A tryptophan on a strand, beside a stretch of helical surface, is the landmark of this site on the plasmid stabilization system protein ParE from Sphingobacteriaceae. The binder is a nanobody, with binding loops CDR1, CDR2 and CDR3. Nothing here is measured in a lab: the structures are modelled, and every effect is judged from the predicted interface.

Target: MSLPILWTDEAKETFDNTLIQIEHKWGTSSAAKFVSQANRTLNTITLQPYLFKASYTSNVRQAFITKQTSMFYEVHSTYIAVLFFWDNRQEPIL

Starting nanobody: QVQLVESGGGLVQAGGSLRLSCAASGSISDYLWTGWYRQAPGKQRELVAAISSTGRIIYADSVKGRFTLSRDNAKNTVYLQMNSLKPEDTAVYYCNVWDSGDYWGQGTQVTVSS

In silico complex, binder last:
């Protein structure tokens, strides 16, 4: 039995922001493809929660949705928490 | 656990319309992603239309302008109004919800005859 997924408020916000950025830059077809890729990755982690290795300093794990975008998550005893989405190439100035 | 019930599929002539419904039962949130995918024989499942947690709606290019997605949060139901249907729209249509898990309906057949 796979663990249920719990989305944080930050995960919802960063997912939508990522989707908006992809749609604006690459169009609606690319945004739809991103959602499909995210869905496949979520299905993979519900079946194999530990497939992606944890961070050095936390139990936060990084799943690559695409080369450009990662999903960060944690595995808990009764659920998987999706924490946020991140642009792998984006370096904030601050 | 969420259960999804699709309805509204069927046989229609080209140029006609259908309205698909996907009603969710159990605990569900509209925070994530709710929408419709389709799969024609021998093809991969593809996104048709979806609405995000903040209400943003995305359509596949092939259906843009012909299909309209709407959501009734009070009824936990998502609708797909399909106008100007083409034989190429023939597929099994699946409702999908990302909430506290990834849930799929069993699919409803849409067949568009020429």
């Amino acid at each position: 039995m796979s663990l249920p997924i719990l989305w944080t408020d930050e995960a919802k916000e960063t997912f939508d922001n990522t989707l908006i950025q992809i749609e604006h830059k690459w169009g609606t077809s690319s945004a739809a493809k991103f959602v499909s890729q995210a869905n496949r990755t979520l299905n993979t982690i519900t079946l194999q929660p530990y497939l992606f290795k944890a961070s050095y300093t936390s139990n936060v794990r990084q799943a690559f949705i695409t080369k450009q975008t990662s999903m960060f998550y944690e595995v808990h005893s009764t659920y998987i928490a999706v924490l946020f989405f991140w642009d792998n190439r984006q370096e904030p100035i601050l | 656990q969420v259960q999804l019930v699709e309805s509204g599929g069927g046989l229609v002539q080209a140029g006609g319309s259908l309205r698909l419904s996907c009603a969710a039962s159990g605990s569900i949130s509209d925070y994530l992603w709710t929408g419709w995918y389709r799969q024609a024989p021998g093809k991969q499942r593809e996104l048709v239309a979806a609405i995000s947690s903040t209400g943003r709606i995305i359509y596949a290019d092939s259906v843009k302008g012909r299909f309209t997605l709407s959501r009734d949060n009070a009824k936990n139901t998502v609708y797909l109004q399909m106008n100007s249907l083409k034989p190429e729209d023939t597929a099994v249509y699946y409702c999908n919800v990302w909430d506290s898990g990834d849930y799929w309906g069993q699919g409803t057949q849409v067949t568009v005859s020429s």

Numbering runs sequentially along each chain, not by an antibody scheme. Each variant is built on the running best and compared with it.

## Variant 1: W98E

Problem: What happens when W98E puts an acid in the binder's CDR3?

Solution: Predicted binding is weaker, and the starting design stays. Trp98 lies against the target's Trp7, Phe15, Ala38, Asn39 and Leu42, and hydrogen-bonds to Asn39. Glutamate yields no reliable pose, probably because a charge is costly to bury in this largely nonpolar patch.

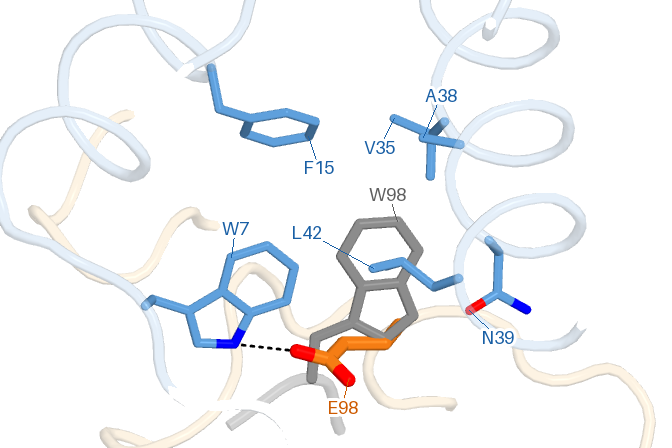
W98E near the target's Trp7, Phe15 and Leu42, with the old side chain gray, the new one orange and target residues blue. Throughout, dashed lines are the polar contacts of just the one model drawn; the text follows the consensus of the predictions, so the two can differ.

## Variant 2: G101R

Problem: How does G101R, adding a long basic side chain to CDR3, fare?

Solution: It is predicted to be advantageous and becomes the running best. Gly101 has no lasting contact, while arginine grazes the target's Asn39, and the binder's framework Leu47 gains contact with the target's Thr28. Such light contacts hardly explain the gain.

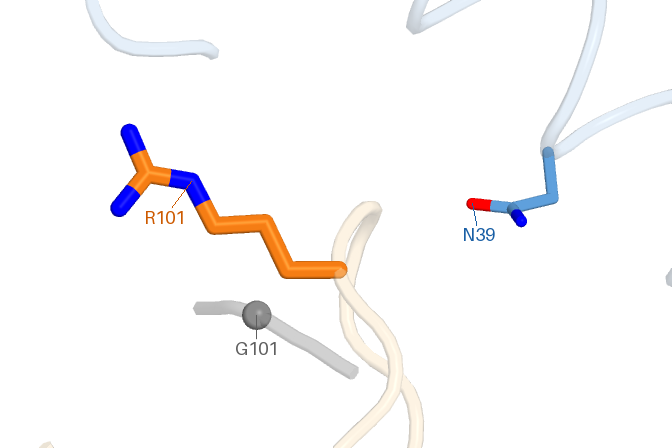
G101R near the target's Asn39, with the old binder overlaid on the new pose.

## Variant 3: T54V+D99G

Problem: What follows from T54V+D99G, which removes polar groups from CDR2 and CDR3?

Solution: The pair is predicted to be damaging and is dropped. Thr54 hydrogen-bonds to the target's Asp16; valine, similar in shape but lacking the hydroxyl, only brushes it. Gly99 makes a backbone hydrogen bond to the target's Trp7, which Asp99 only skims. The lost Asp16 bond is a plausible cause, though neither edit is isolated.

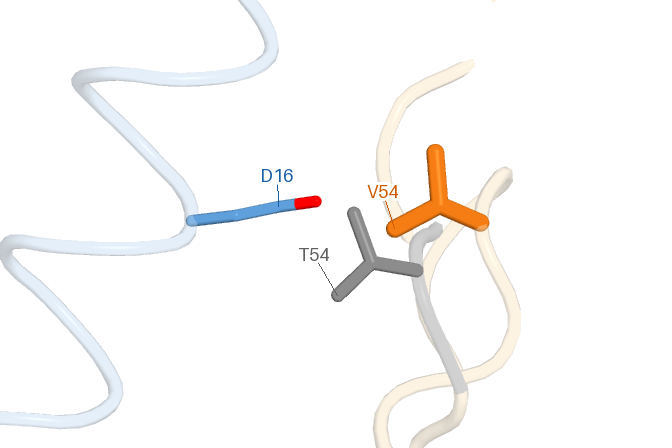
T54V beside the target's Asp16.

## Variant 4: S52N+Y59F

Problem: How does CDR2 respond to S52N+Y59F?

Solution: Predicted binding is greatly reduced, so both edits are discarded. In the running best, Ser52 hydrogen-bonds to the target's Asp16, and the Tyr59 backbone to its Thr28. The variant has no dependable pose. Asparagine may be too long for serine's bond, but either edit could be responsible.

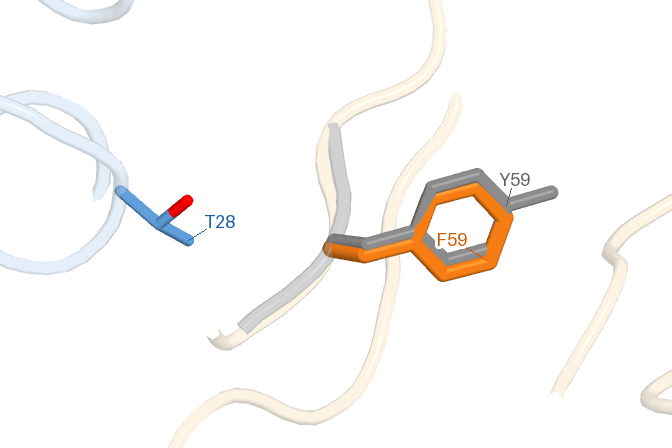
Y59F near the target's Thr28, with the variant overlaid on the earlier pose.

## Variant 5: S100A

Problem: Does S100A, removing a CDR3 hydroxyl, matter?

Solution: It is predicted to be tolerated, and the running best is unchanged. Ser100 touches the target's Ile5 and hydrogen-bonds to its Trp7. Alanine keeps Ile5 and exchanges the bond for contact with Leu42, apparently an even trade.

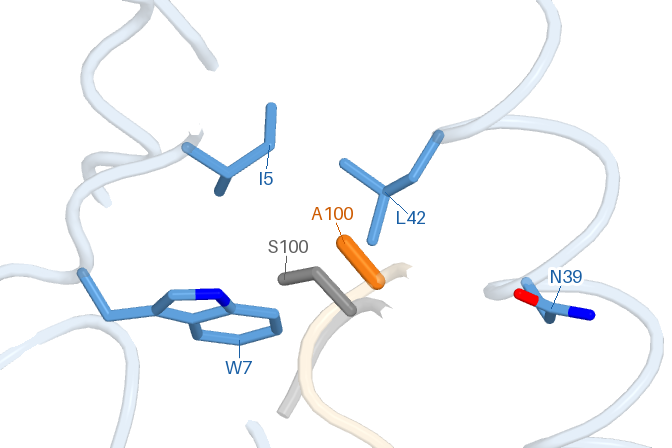
S100A among the target's Ile5, Trp7, Asn39 and Leu42.

## Variant 6: W33T

Problem: What does W33T, replacing a large CDR1 ring with a small polar group, do?

Solution: The variant is predicted to bind worse and is set aside. Trp33 rests on the target's Leu19 and Val35, whereas threonine reaches only Phe15. The binder's Asp99 gains a backbone bond to the target's Trp7, evidently too little to replace the nonpolar cover.

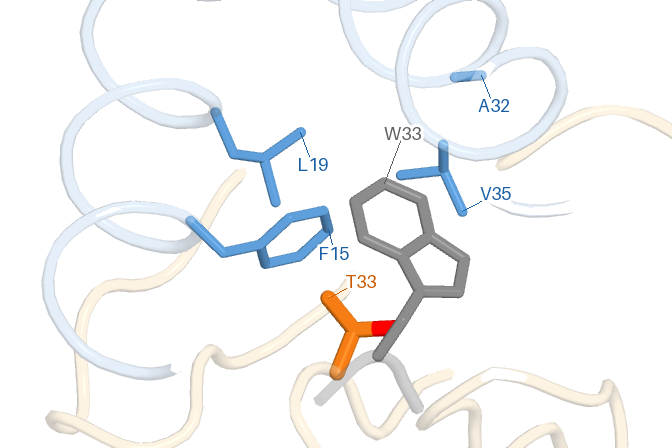
W33T near the target's Phe15, Leu19 and Val35.

## Variant 7: L32D+S52L

Problem: What if L32D+S52L makes a CDR1 position charged and a CDR2 position nonpolar?

Solution: Predicted binding is weaker, and neither edit is kept. Leu32 meets the target's Trp7 and Lys12; aspartate hydrogen-bonds to Trp7 but leaves Lys12. Leu52 gives up serine's bond to the target's Asp16 and sits on Phe15 and Leu19. The whole binder shifts, so the loss cannot be pinned on one edit.

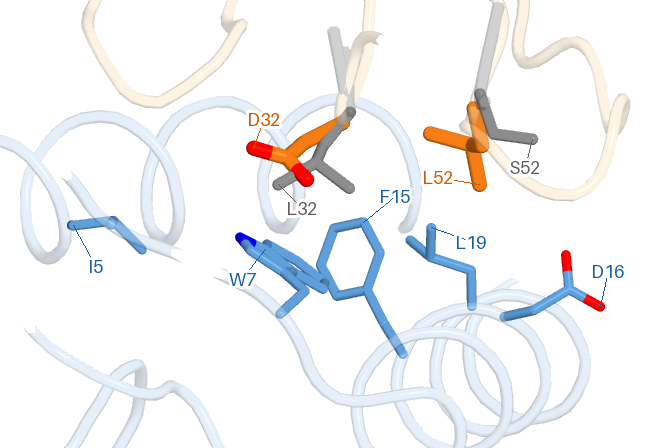
L32D+S52L near the target's Trp7, Phe15, Asp16 and Leu19, with the old binder overlaid on the new pose.

## Variant 8: W98L

Problem: How does W98L, a smaller nonpolar residue in CDR3, compare?

Solution: Predicted binding is improved, making this the running best. Leucine retains the target's Phe15, Ala38, Asn39 and Leu42, but loses Trp7, Val35 and the hydrogen bond to Asn39. Meanwhile the binder's Leu32, Trp33 and Ser100 gain the target's Phe85, Phe15 and Leu42, respectively. A compact, uncharged side chain may let its neighbours settle closer.

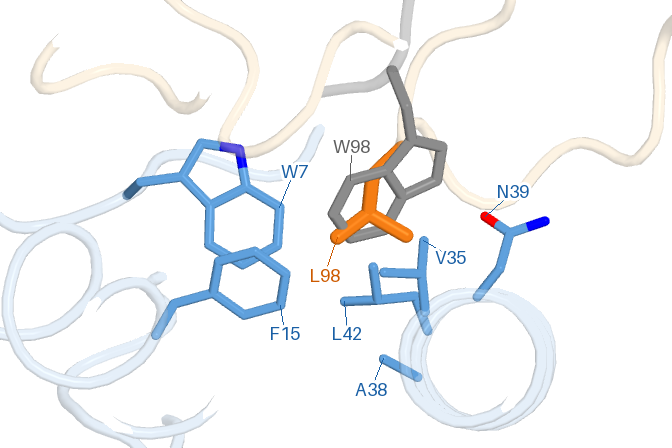
W98L among the target's Phe15, Ala38, Asn39 and Leu42.

## Variant 9: S53T+I58V

Problem: S53T+I58V adds a methyl group at one CDR2 position and removes one at another. What results?

Solution: The variant is predicted to bind far worse and is abandoned. Beforehand, Ser53 touches the target's Lys12, and Ile58 spans its Leu19, Glu23 and Thr28. Afterwards no pose is trustworthy. Crowding at 53 or shorter reach at 58 could each contribute.

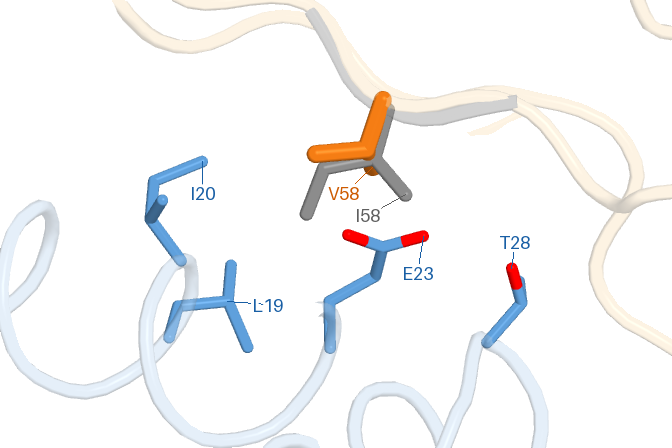
I58V near the target's Leu19, Ile20, Glu23 and Thr28, with the variant overlaid on the earlier pose.

## Variant 10: W33T

Problem: What does W33T do now that the binder carries Leu98?

Solution: Again it is predicted to be damaging, and Trp33 stays. The ring now covers the target's Phe15, Leu19 and Val35, while threonine holds only Phe15. The same loss in both settings suggests that this hydrophobic surface needs a broad side chain.

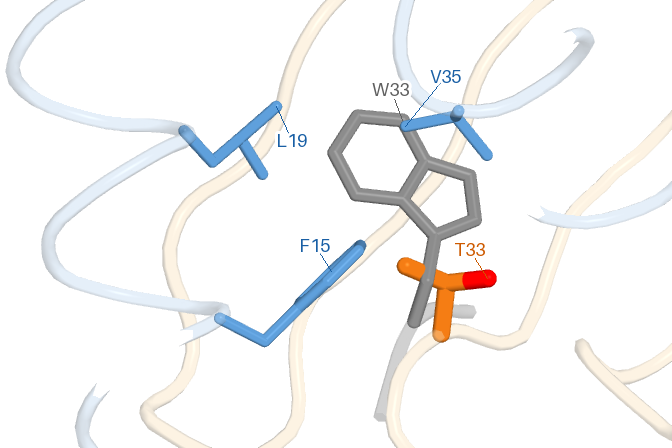
W33T facing the target's Phe15, Leu19 and Val35.

## Variant 11: Y59F

Problem: What is the effect of Y59F alone in CDR2?

Solution: Predicted binding is reduced, so tyrosine is retained. Tyr59 here only grazes the target's Thr28, and phenylalanine grazes Glu23 and Thr28. The binder's Ser100 also loses the target's Leu42. These contacts do not show why the hydroxyl matters.

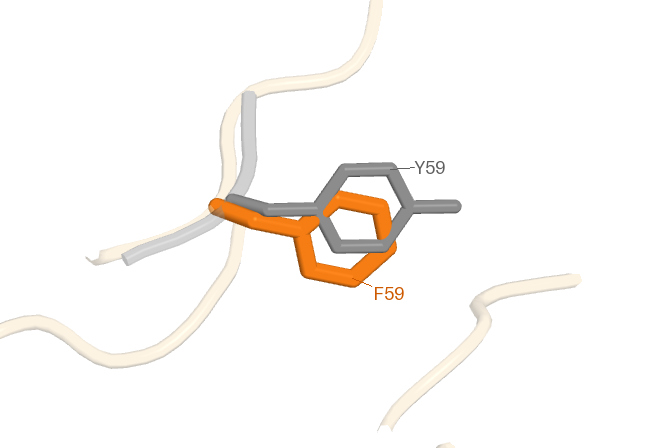
Y59F, with no target residue close enough to be drawn.

## Variant 12: L32F

Problem: How does L32F, an aromatic ring in CDR1, fare?

Solution: Predicted binding is essentially unchanged, and the edit is not adopted. Leu32 contacts the target's Trp7, Lys12, Phe15 and Phe85, yet phenylalanine makes no persistent contact. The binder's Tyr31 takes over Trp7, Lys12 and Phe15, which may offset this and the loss of Ser52's bond to the target's Asp16.

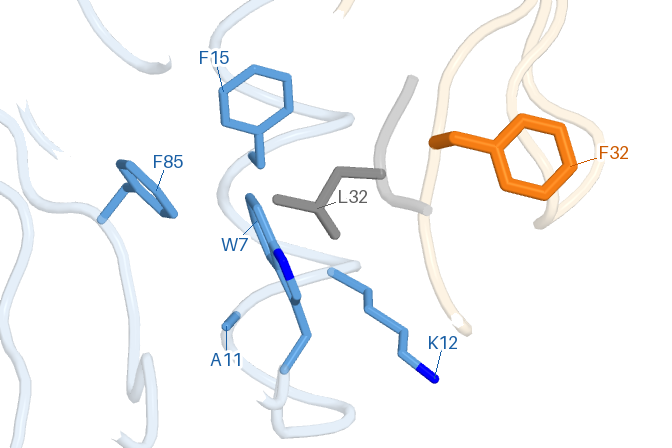
L32F near the target's Trp7, Lys12, Phe15 and Phe85.

## Variant 13: D30N+L32V

Problem: What comes of D30N+L32V, removing a charge and shortening a side chain in CDR1?

Solution: Predicted binding is stronger, and both edits enter the running best. Position 30 moves from brushing the target's Trp7 to brushing its Lys12. Val32 keeps leucine's contacts with Trp7, Lys12 and Phe15 but loses Phe85. The contacts offer no clear reason for the gain, and neither edit can claim it alone.

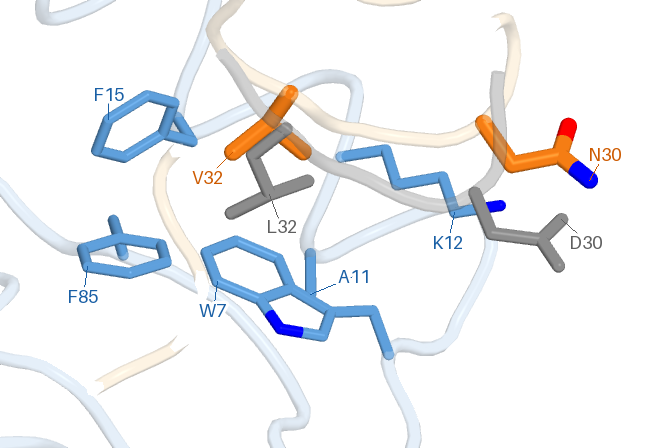
D30N+L32V near the target's Trp7, Lys12 and Phe15.

## Variant 14: S53D+L98Y

Problem: What happens when S53D+L98Y puts an acid in CDR2 and a ring in CDR3?

Solution: The pair is predicted to be severely damaging and is rejected. Asp53 forms a salt bridge with the target's Lys12, which serine only skims. However, Leu98 contacts the target's Trp7, Phe15, Asn39 and Leu42, while tyrosine keeps only Leu42, and the binder shifts. Either edit might drive that move; a new salt bridge does not guarantee a better interface.

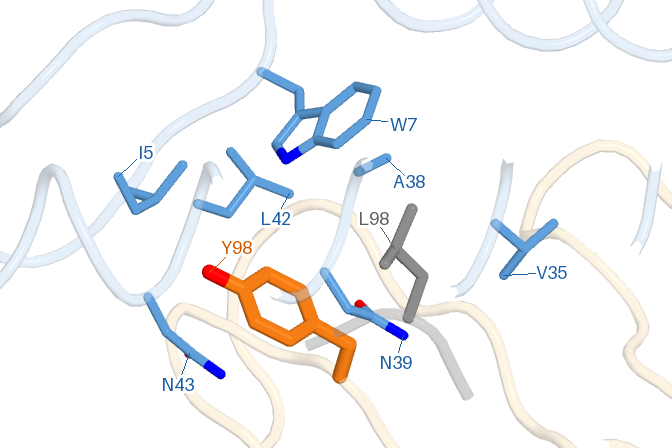
L98Y near the target's Trp7, Asn39 and Leu42.

## Variant 15: S52T+S100A

Problem: How does S52T+S100A, in CDR2 and CDR3, compare?

Solution: This variant is predicted to bind better and becomes the running best. Thr52 preserves serine's hydrogen bond to the target's Asp16 and also packs against it. Ala100, like serine, touches the target's Leu42 and bonds through its backbone to Asn39 and Asn43. The binder's Arg56 gains a salt bridge to the target's Glu23. S100A alone is neutral in variant 5, which hints at Thr52, though the background differs.

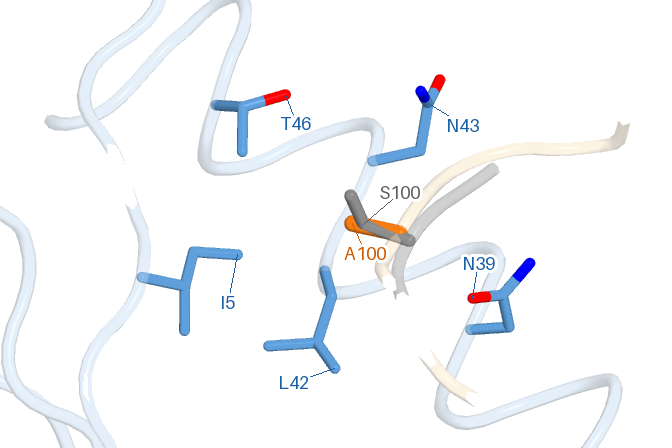
S100A near the target's Asn39, Leu42 and Asn43.

## Variant 16: N30E+I58F

Problem: What does N30E+I58F, an acid in CDR1 and a ring in CDR2, achieve?

Solution: The pair is predicted to be advantageous and is carried forward. Asn30 grazes the target's Lys12, while glutamate has no stable contact. Ile58 touches the target's Glu23 and Thr28; phenylalanine lies across Leu19, Ile20 and Glu23. Covering that hydrophobic helix face is the likelier benefit, although it is not tested separately.

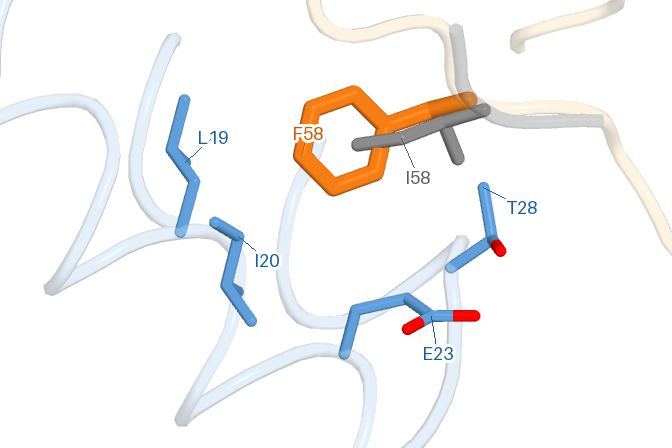
I58F beside the target's Leu19, Ile20, Glu23 and Thr28.

## Variant 17: D102N

Problem: What follows when D102N removes a CDR3 charge?

Solution: Predicted binding is weaker, so Asp102 remains. Asparagine presses on the target's Asn39, which aspartate only brushes. Despite new contacts with the target's Ser2 and Ile5, the binder's Leu98 loses the target's Phe15 and Val35, and Ala100 loses its backbone bond to Asn39. The loop seems to sit less well.

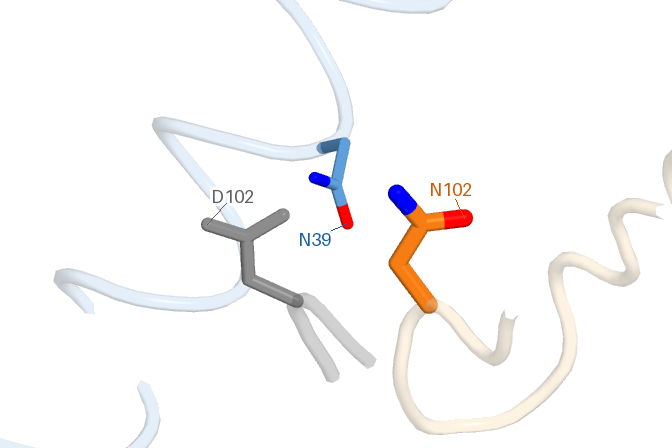
D102N near the target's Asn39, with the old binder overlaid on the new pose.

## Variant 18: V32L

Problem: What does V32L, restoring the original CDR1 leucine, do?

Solution: It is predicted to be tolerated, and the running best keeps valine. Val32 contacts the target's Trp7 and Phe15, and leucine adds Lys12 and Phe85. Elsewhere, gains and losses appear to cancel: the binder's Trp33 picks up the target's Phe15, for example, while Phe58 loses Ile20.

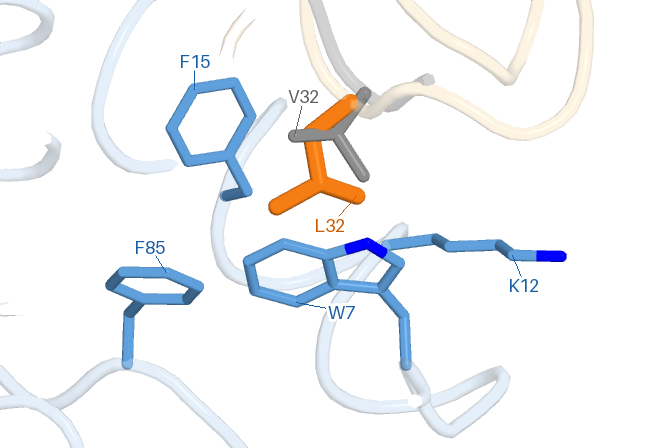
V32L among the target's Trp7, Lys12, Phe15 and Phe85.

## What the target wants

The overall best is variant 16, which carries D30E+L32V+S52T+I58F+W98L+S100A+G101R relative to the start. It is predicted to bind far better, with a confidently modelled interface.

Final nanobody: QVQLVESGGGLVQAGGSLRLSCAASGSISEYVWTGWYRQAPGKQRELVAAITSTGRIFYADSVKGRFTLSRDNAKNTVYLQMNSLKPEDTAVYYCNVLDARDYWGQGTQVTVSS

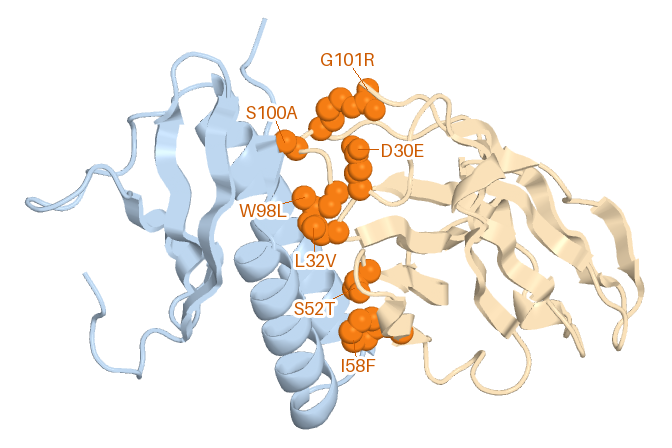
The final complex, with the target pale blue, the binder pale orange and side chains that differ from the start as orange spheres.

The predictions favor nonpolar cover over the target's Trp7, Phe15, Leu19, Ile20 and Val35. On the binder, that means valine or leucine at 32, a broad tryptophan at 33, a compact leucine at 98 and probably phenylalanine at 58.

Around that core, they favor small hydroxyl-bearing residues at binder positions 52 and 54, both threonine in the best design, to hydrogen-bond with the target's Asp16. The backbone of Ala100 and Arg101 engages the target's Asn39, and Ala100 also reaches Asn43. Tyr59, whose backbone bonds to the target's Thr28, and Asp102 are worth keeping.

The predictions disfavor an acid at binder position 98, a small residue at 33, and the edits Y59F and D102N. Giving up a hydroxyl at 52 or 54, changing Ser53 or placing tyrosine at 98 also looks risky, although those edits appear only in pairs.